# Minibinder variants against an IclR family regulator domain

## The starting design

The starting design was a 71-residue minibinder that laid a strand and a helix against its target, an IclR family transcriptional regulator domain-containing protein from Mycobacteriales.

Target sequence: MPAHATGVGKALLAGSSDDVLAAVIATGLPRVGPRTITTPGPLVRQLKRISASGIAYEHEESAPGVACVASAIRVDGGPPVAAVSASGWIGKVDIRRVGPAVHTTALSIARALPSKSQ

Starting binder sequence: LFRGERRIRGADGLPYYVVSVDDPPSDYRVTAVIREDAEPPVLEAAERIVRDGLLPYLRREGALFRRRLAA

Predicted starting complex, target first:
């Protein structure tokens, strides 16, 4: 699963360490769909927006015709432990409309998890 | 609820569990990618919350979306 090209991958990556991001960039950011982000600058800028919003959107980056929205599940201020997404065919789904619900779902899952002890 | 289990290695070098459910009534697929060392609590919560919250919501939105297209 190419982390830079999937909604779940970008959601996880936005909460990951600089070392993880550097390793992903070192793969060369290969194209896997028609809109894949293949250069480091634009990828980093999008990851910063995802970190701020909590929502990763993806349109045809992992495959032609596929749209995806994802949100990472975090327990504390640490790296995400999971991500959840909703995806479908462009023209059949409206990921912008459902994105906030996916974000709420990720937050609800996180609240249901045991807290990390001190 | 979730089907299609797959195990992958994440960009952080850790093992992850990938599960999904296709929901034809809404035209959505819901996917969860879960770090294996967090798996049992996260999977349990995800199944409950997706089943009871997200999927019913997506079904309503899918129906509304199709009605708007038909107009």
């Amino acid at each position: 699963m190419p982390a830079h090209a999937t909604g779940v991958g970008k959601a996880l990556l936005a909460g990951s360490s600089d070392d993880v991001l550097a390793a992903v960039i070192a793969t060369g950011l290969p194209r896997v769909g028609p809109r894949t982000i293949t250069t480091p600058g634009p990828l980093v800028r999008q990851l910063k927006r995802i970190s701020a919003s909590g929502i990763a959107y993806e349109h045809e980056e992992s495959a032609p015709g596929v749209a995806c929205v994802a949100s990472a599940i975090r327990v504390d201020g640490g790296p995400p432990v999971a991500a959840v997404s909703a995806s479908g065919w462009i023209g059949k789904v409206d990921i912008r409309r459902v994105g906030p619900a996916v974000h709420t779902t990720a937050l609800s899952i996180a609240r249901a998890l045991p807290s990390k002890s001190q | 609820l979730f089907r299609g289990e797959r195990r992958i290695r994440g960009a952080d070098g850790l093992p992850y569990y990938v599960v999904s459910v296709d929901d034809p009534p809404s035209d959505y697929r819901v996917t969860a990618v879960i770090r294996e060392d967090a798996e049992p609590p996260v999977l349990e919560a995800a199944e409950r919350i997706v089943r009871d919250g997200l999927l019913p919501y997506l079904r309503r939105e899918g129906a509304l979306f199709r009605r708007r297209l038909a107009a």

All structures and binding changes described here were computed, and none was measured in the lab.

The binder's third strand paired with a target strand, with binder Arg29, Thr31, Val33 and Arg35 making backbone hydrogen bonds to target Ser87, Ser85, Ala83 and Val81, respectively. At one end, binder Tyr28 nestled among target Ala86, Ser87, Val93 and Val98. The binder's helix covered the target surface from Val98 to Leu113 with Val42, Ala46, Ile49, Leu54, Tyr57 and Leu58. Further along the helix the surroundings became more polar, and binder Glu61 formed a salt bridge with target Arg97.

Each variant was made from the best design at that point, called the parent, and compared with it.

## Glu39Leu

Binder Glu39, in the helix, had no steady contact with the target and was changed to leucine. The predicted outcome for binding was an improvement, and the mutation was carried forward. Leu39 made no lasting contact either, although binder Val33 now reached target Met1. Leucine suits helices and may have steadied this part of the binder, but the contacts offered no direct explanation.

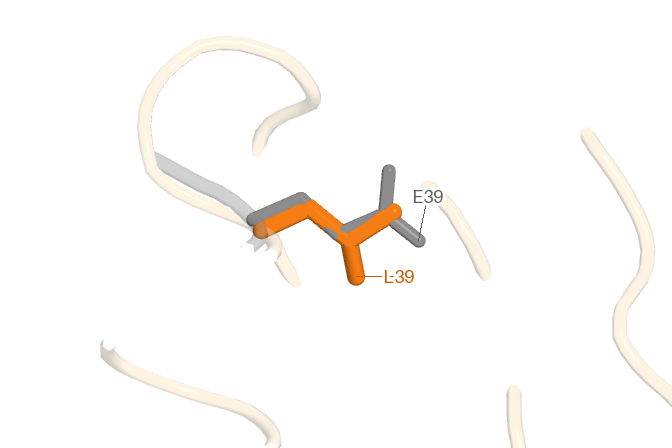
Glu39Leu is shown with the old side chain in gray and the new one in orange; target residues, blue in close-ups, are too distant to appear here. Each close-up shows one of several predicted models, with close polar atoms joined by dashes; only those that persist from model to model count as bonds in the text.

## Ile8Val

Binder Ile8, in the first strand, rested against target Met1 and was shortened to valine. With this mutation, the modelled complex held together as before, and the parent was kept. The smaller side chain no longer reached Met1, which suggested that this contact with the end of the target chain contributed little.

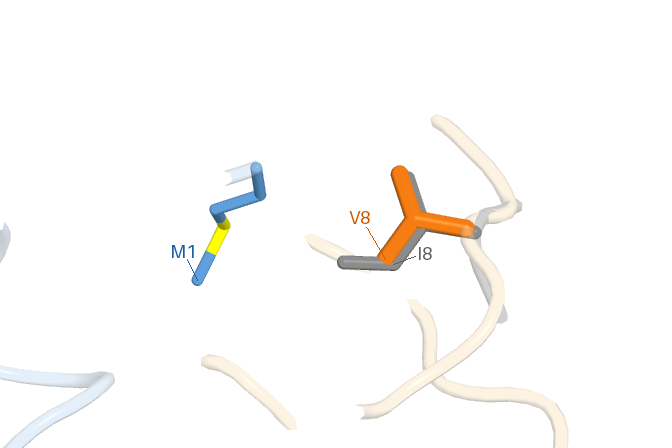
Ile8Val is shown with target Met1.

## Val30Thr

Binder Val30, in the pairing strand, only grazed target Val84 and Ser85. With threonine swapped in, the binder was predicted to bind just like the parent, which stayed in place. Thr30 made the same faint contacts, while binder Tyr28 lost its packing against target Ser87. Threonine shares valine's branched shape and preference for strands, which probably made the exchange easy.

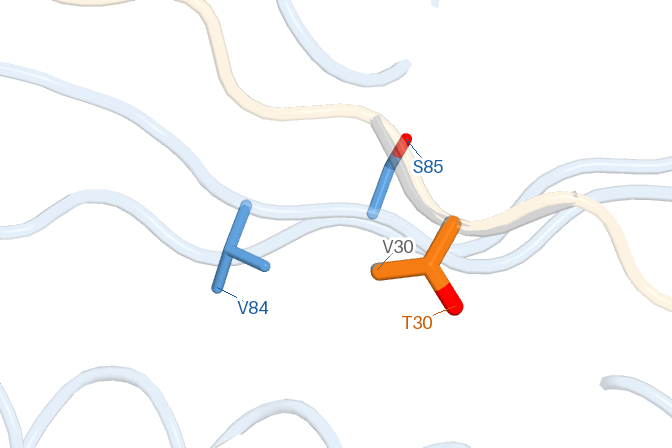
Val30Thr is shown with target Val84 and Ser85.

## Leu69Gly

Binder Leu69, near the end of the helix, brushed target Gly91 and was replaced by glycine. The computed outcome for engagement of the target was no change, so leucine was retained. Gly69 had no steady partner on the target. In this parent, there was apparently little contact to lose by removing the side chain.

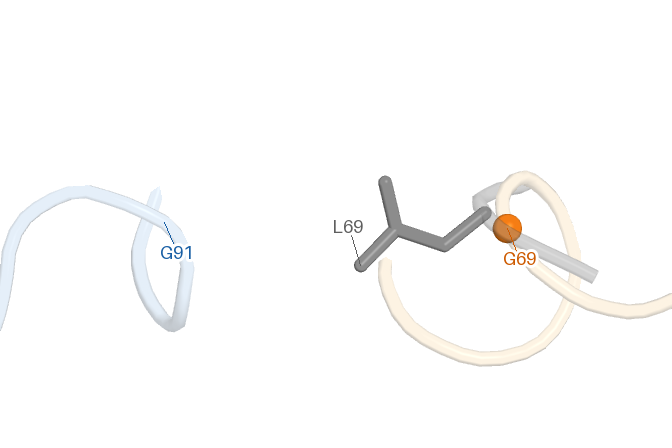
Leu69Gly is shown with target Gly91.

## Leu64Ala

Binder Leu64, a helix residue with no lasting target contact, was changed to alanine. The result was an improvement in predicted binding, and this variant became the parent.

Ala64 also stayed clear of the target. Nearby, binder Arg68 now lay against target Arg97, and binder Glu61 came close to target Asp94. Both pairs bring like charges together, so they did not readily explain the gain. Alanine's small size and strong helix preference may have let this stretch settle better.

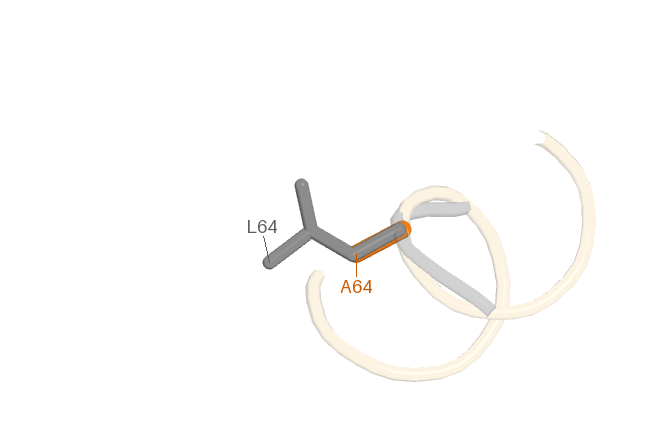
Leu64Ala is shown with no target residue near enough to draw.

## Leu54Tyr

Binder Leu54 sat against Ala101 and Thr105 on the target helix and was replaced by tyrosine. Owing to this mutation, the modelled complex weakened, and the variant was set aside. Tyr54 kept Thr105 but exchanged Ala101 for target Val102, and binder Tyr28 lost contact with target Ser87. A plausible reading was that a ring tipped with a polar hydroxyl fitted poorly into this largely nonpolar patch.

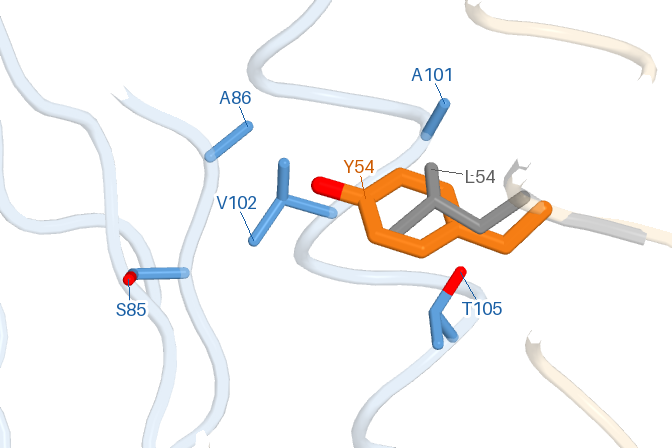
Leu54Tyr is shown with target Ser85, Ala86, Ala101, Val102 and Thr105.

## Leu58Ile

Binder Leu58, in the helix, leaned on target Val98. Swapping in isoleucine gave a binder predicted to be weaker, so leucine stayed.

Ile58 still touched Val98, but contacts shifted across the interface. Binder Ile49 and Leu54 gained target Thr105 and Val102, respectively, while binder Val33, Pro41 and Phe65 lost target Met1, Pro114 and Val93. Isoleucine branches next to the backbone and is less comfortable in helices than leucine, so it may have altered how the whole helix was seated.

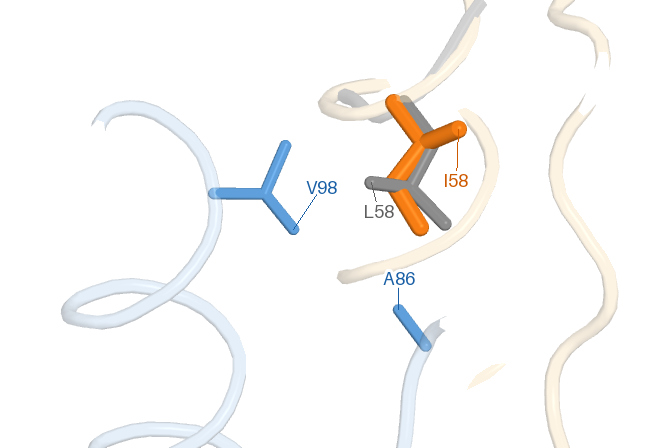
Leu58Ile is shown with target Ala86 and Val98.

## Ile34Val

Binder Ile34, in the pairing strand, contacted target Ala82 and was trimmed to valine. Predicted engagement of the target was unchanged, and the mutation was not kept. Val34 still met Ala82, so the smaller strand-favoring side chain seemed sufficient.

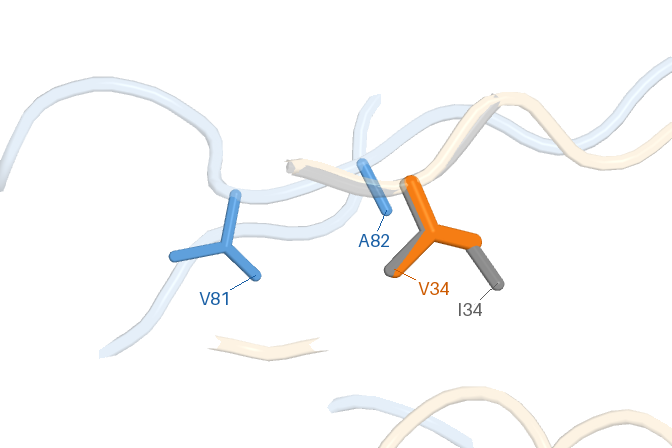
Ile34Val is shown with target Val81 and Ala82.

## Ala32Ile

Binder Ala32, in the same strand, only skimmed target Ala83 and Val84 and was enlarged to isoleucine. The outcome for computed binding was no change, and the parent stood. Ile32 packed against Val84, while binder Phe65 lost target Val93. There was evidently room for a larger residue, but the added contact was perhaps too minor to matter or was offset elsewhere.

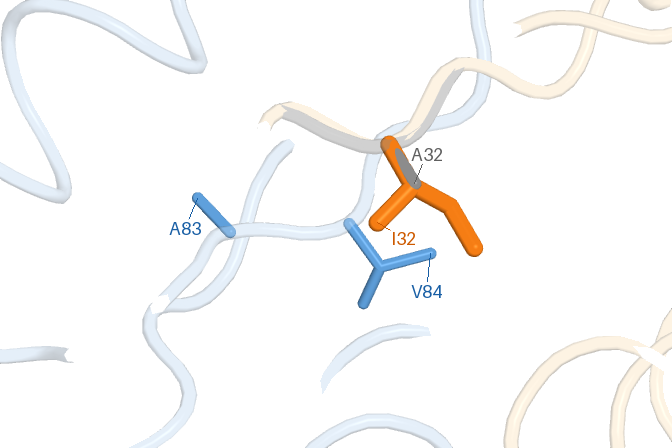
Ala32Ile is shown with target Ala83 and Val84.

## Arg29Thr

Binder Arg29, whose backbone was hydrogen-bonded to that of target Ser87, was replaced by threonine. The complex was predicted to remain as stable as before, and arginine was retained. Thr29 made the same bond. Strand pairing uses main-chain atoms, which probably explains why such a different side chain was tolerated.

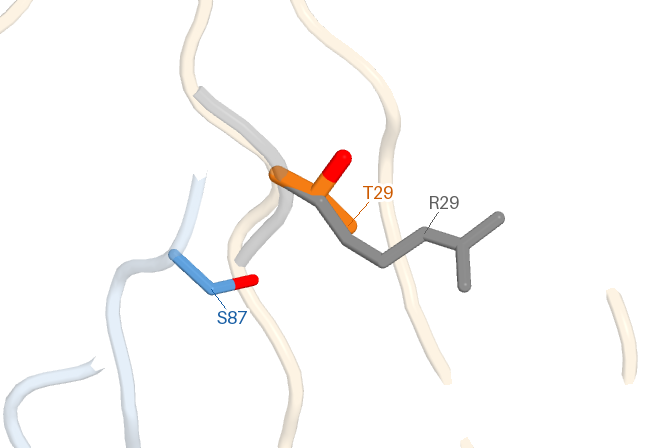
Arg29Thr is shown with target Ser87.

## Ile49Val

Binder Ile49 lay against Ser108 and Ile109 on the target helix. With valine in its place, the binder was expected to bind about as well as the parent, which was kept. Val49 held both contacts and added target Thr105, while binder Val33 and Phe65 lost target Met1 and Val93, respectively. Either branched nonpolar residue appeared able to cover this patch.

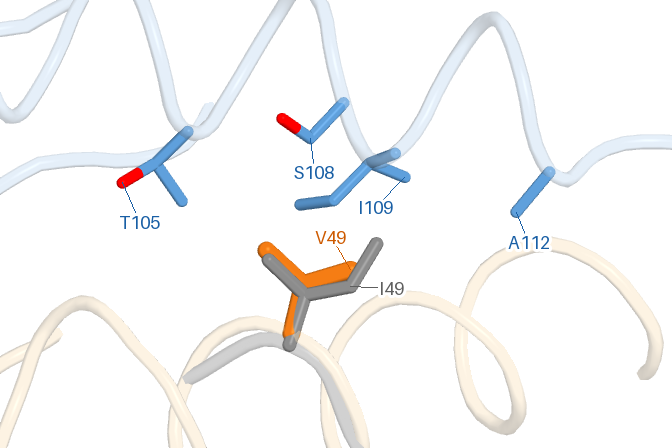
Ile49Val is shown with target Thr105, Ser108, Ile109 and Ala112.

## Val33Thr

Binder Val33 touched target Met1 and Val8 and shared a backbone hydrogen bond with target Ala83. Its mutation to threonine made no appreciable difference to modelled engagement and was not carried forward. Thr33 preserved the bond and the Val8 contact, though neither it nor binder Ile8 now reached Met1. Threonine's similar shape probably sufficed, and Met1 again looked dispensable.

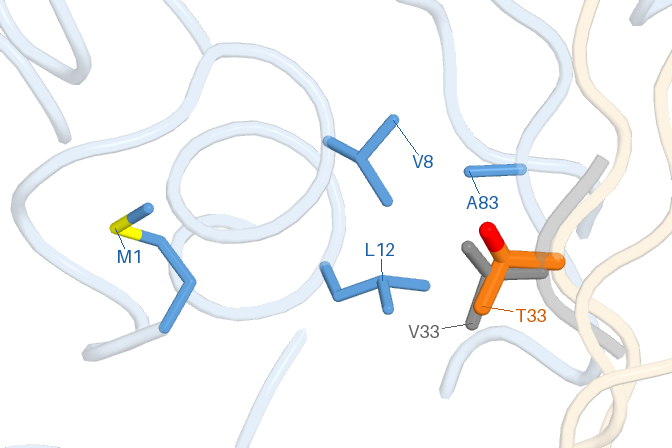
Val33Thr is shown with target Met1, Val8, Leu12 and Ala83.

## Asp12Leu

Binder Asp12, in a loop resting on target Val20, was changed to leucine. The predicted outcome for binding was a decline, and aspartate stayed.

The new leucine left Val20 for target Ala3, Leu12 and Leu13. Binder Ala11 also gained target Val24, and binder Tyr16 gained target Leu12. Meanwhile, binder Ile8 and Val33 lost target Met1, and binder Tyr28 lost target Ser87. The more hydrophobic loop may have been drawn into a position that suited the rest of the interface less well, or it may have needed aspartate to hold its turn.

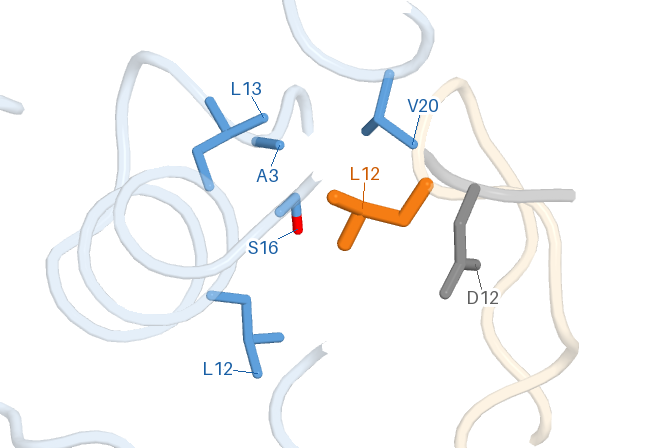
Binder Asp12Leu is shown with target Ala3, Leu12, Leu13, Ser16 and Val20.

## Phe65Gln

Binder Phe65, late in the helix, pressed against the target loop of Gly91, Lys92, Val93 and Asp94 and was replaced by glutamine. Owing to this mutation, the modelled complex strengthened, and the variant became the parent.

Gln65 only grazed Lys92, Val93 and Asp94, while binder Leu69 settled onto target Lys92. Binder Glu61 lost both its unfavorable proximity to target Asp94 and its salt bridge with target Arg97, and binder Val33 lost target Met1. A flexible polar side chain probably suited this charged loop better than a bulky ring, and may have let the end of the helix approach.

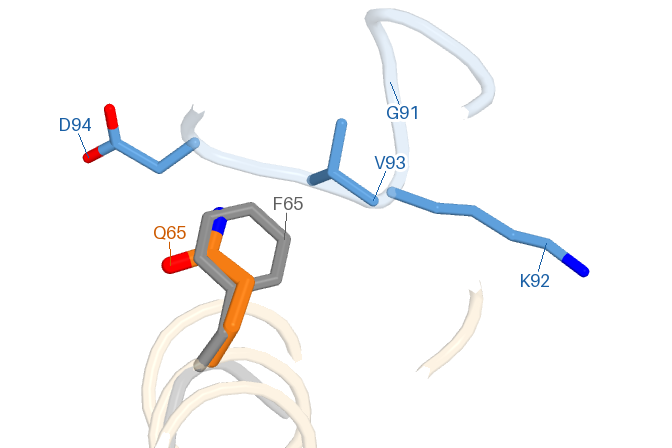
Phe65Gln is shown with target Gly91, Lys92, Val93 and Asp94.

## Asp27Gly

Binder Asp27, early in the pairing strand, lay against target Lys92. With glycine swapped in, the binder was predicted to match the parent, which was retained. Gly27 gave up Lys92 and made only glancing contact with target Ser87, Gly88 and Val93. The aspartate side chain therefore seemed to add little.

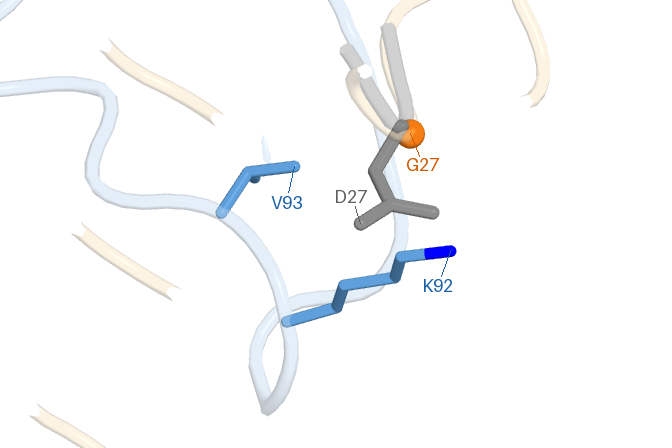
Asp27Gly is shown with target Lys92 and Val93.

## Ile49Val alongside Gln65

Binder Ile49, still resting on target Ser108 and Ile109, was shortened to valine in the parent that now carried Gln65. The computed outcome for engagement was again no change, and isoleucine stayed. Val49 kept both partners and added target Thr105 as before, supporting the idea that this position did not need isoleucine's extra carbon.

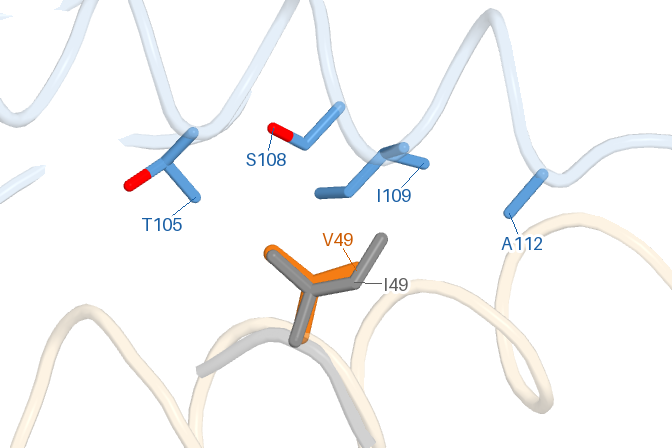
Ile49Val is shown beside target Thr105, Ser108, Ile109 and Ala112.

## Leu54Phe

Binder Leu54, in contact with target Ala101 and Thr105, was changed to phenylalanine. Predicted binding came out about the same, and the parent stood. Phe54 kept both contacts and extended to target Ala86 and Val102. Since this ring was tolerated, the earlier loss with tyrosine more likely came from the hydroxyl than from bulk, although the two variants had different parents.

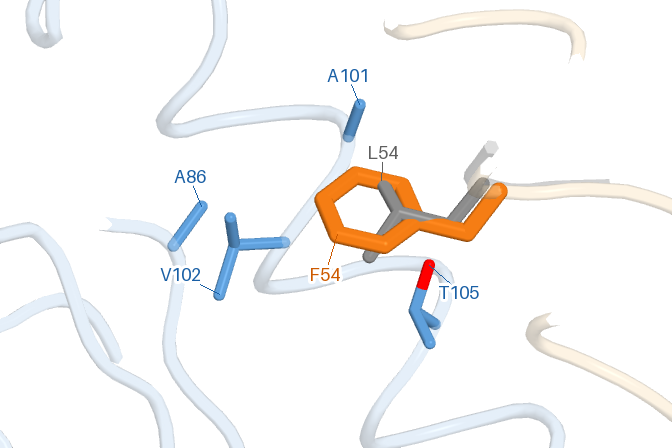
Leu54Phe is shown with target Ala86, Ala101, Val102 and Thr105.

## Leu69Tyr

Binder Leu69, which now leaned on target Lys92, was replaced by tyrosine. As a result, the complex was predicted to weaken, and the mutation was dropped.

Tyr69 found no steady target contact. Target Arg97 lost its backbone hydrogen bond from binder Tyr57 and its packing with binder Arg68, though it regained the salt bridge with binder Glu61. Glycine had been tolerated here before the Lys92 contact formed, so either leucine had become more useful alongside Gln65 or the large ring itself disturbed the end of the helix.

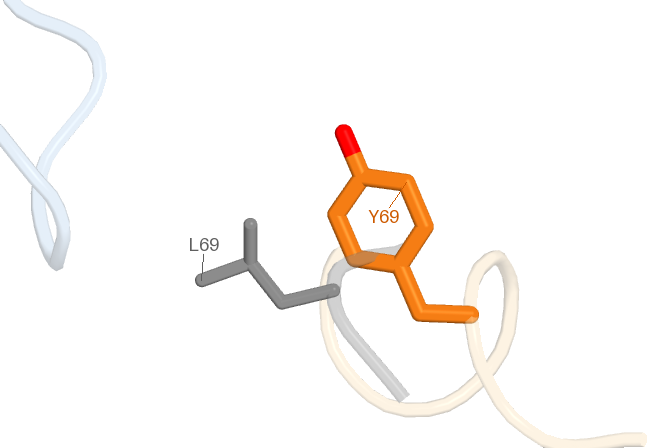
Leu69Tyr is shown with the old binder laid onto the new pose and no target residue near enough to draw.

## Asp27Glu

Binder Asp27, which touched target Lys92, was lengthened to glutamate. The binder ended up level with the parent in predicted binding, and aspartate was kept. Glu27 maintained the contact and formed a salt bridge with Lys92. Such pairs often gain little when water competes for the charges, and the result agreed with the glycine variant in suggesting an undemanding position.

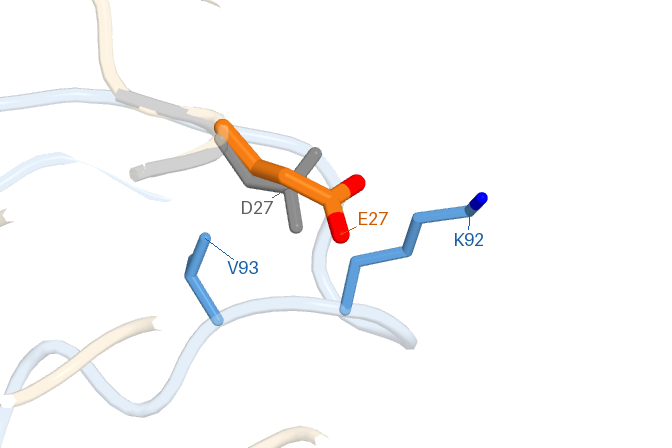
Asp27Glu is shown with target Lys92 and Val93.

## The final design: Glu39Leu, Leu64Ala and Phe65Gln

The best design combined Glu39Leu, Leu64Ala and Phe65Gln. It was predicted to bind far better than the starting design, and its interface was modelled with confidence.

Final binder sequence: LFRGERRIRGADGLPYYVVSVDDPPSDYRVTAVIREDALPPVLEAAERIVRDGLLPYLRREGAAQRRRLAA

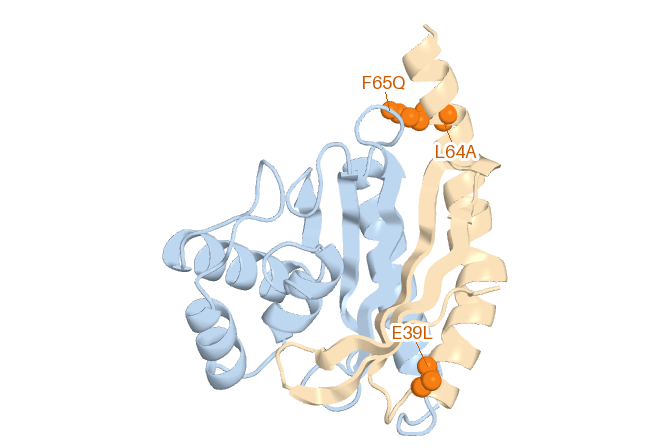
The final complex is shown with the target in pale blue, the binder in pale orange and the side chains changed by Glu39Leu, Leu64Ala and Phe65Gln as orange spheres.

## What this target wants from a binder

The predictions favored a strand paired with target Val81 to Ser87, beside a helix presenting a nonpolar face to target Val98 through Pro114. Binder positions 29, 31, 33 and 35 supplied the backbone bonds, and the strand accepted threonine, valine or isoleucine where they were tried. Binder Tyr28 and Tyr57 combined aromatic packing with hydrogen bonds to the target backbone, while Val42 and Ala46 extended the nonpolar face. None of these four was mutated, so their importance rested on the modelled contacts alone.

On the binder's helix, the predictions favored leucine at 58, leucine or phenylalanine at 54, and isoleucine or valine at 49. Beside the target's Gly91 to Asp94 loop, they preferred polar glutamine at 65, with Leu69 resting on target Lys92. Leucine at 39 and alanine at 64 helped without steady target contact, so positions outside the interface also deserved attention.

The predictions disfavored tyrosine at binder positions 54 and 69, isoleucine at 58, phenylalanine at 65 and leucine in the loop at 12. Extra contact alone was a poor guide, since neither added packing at 32 and 54 nor a new salt bridge at 27 improved predicted binding.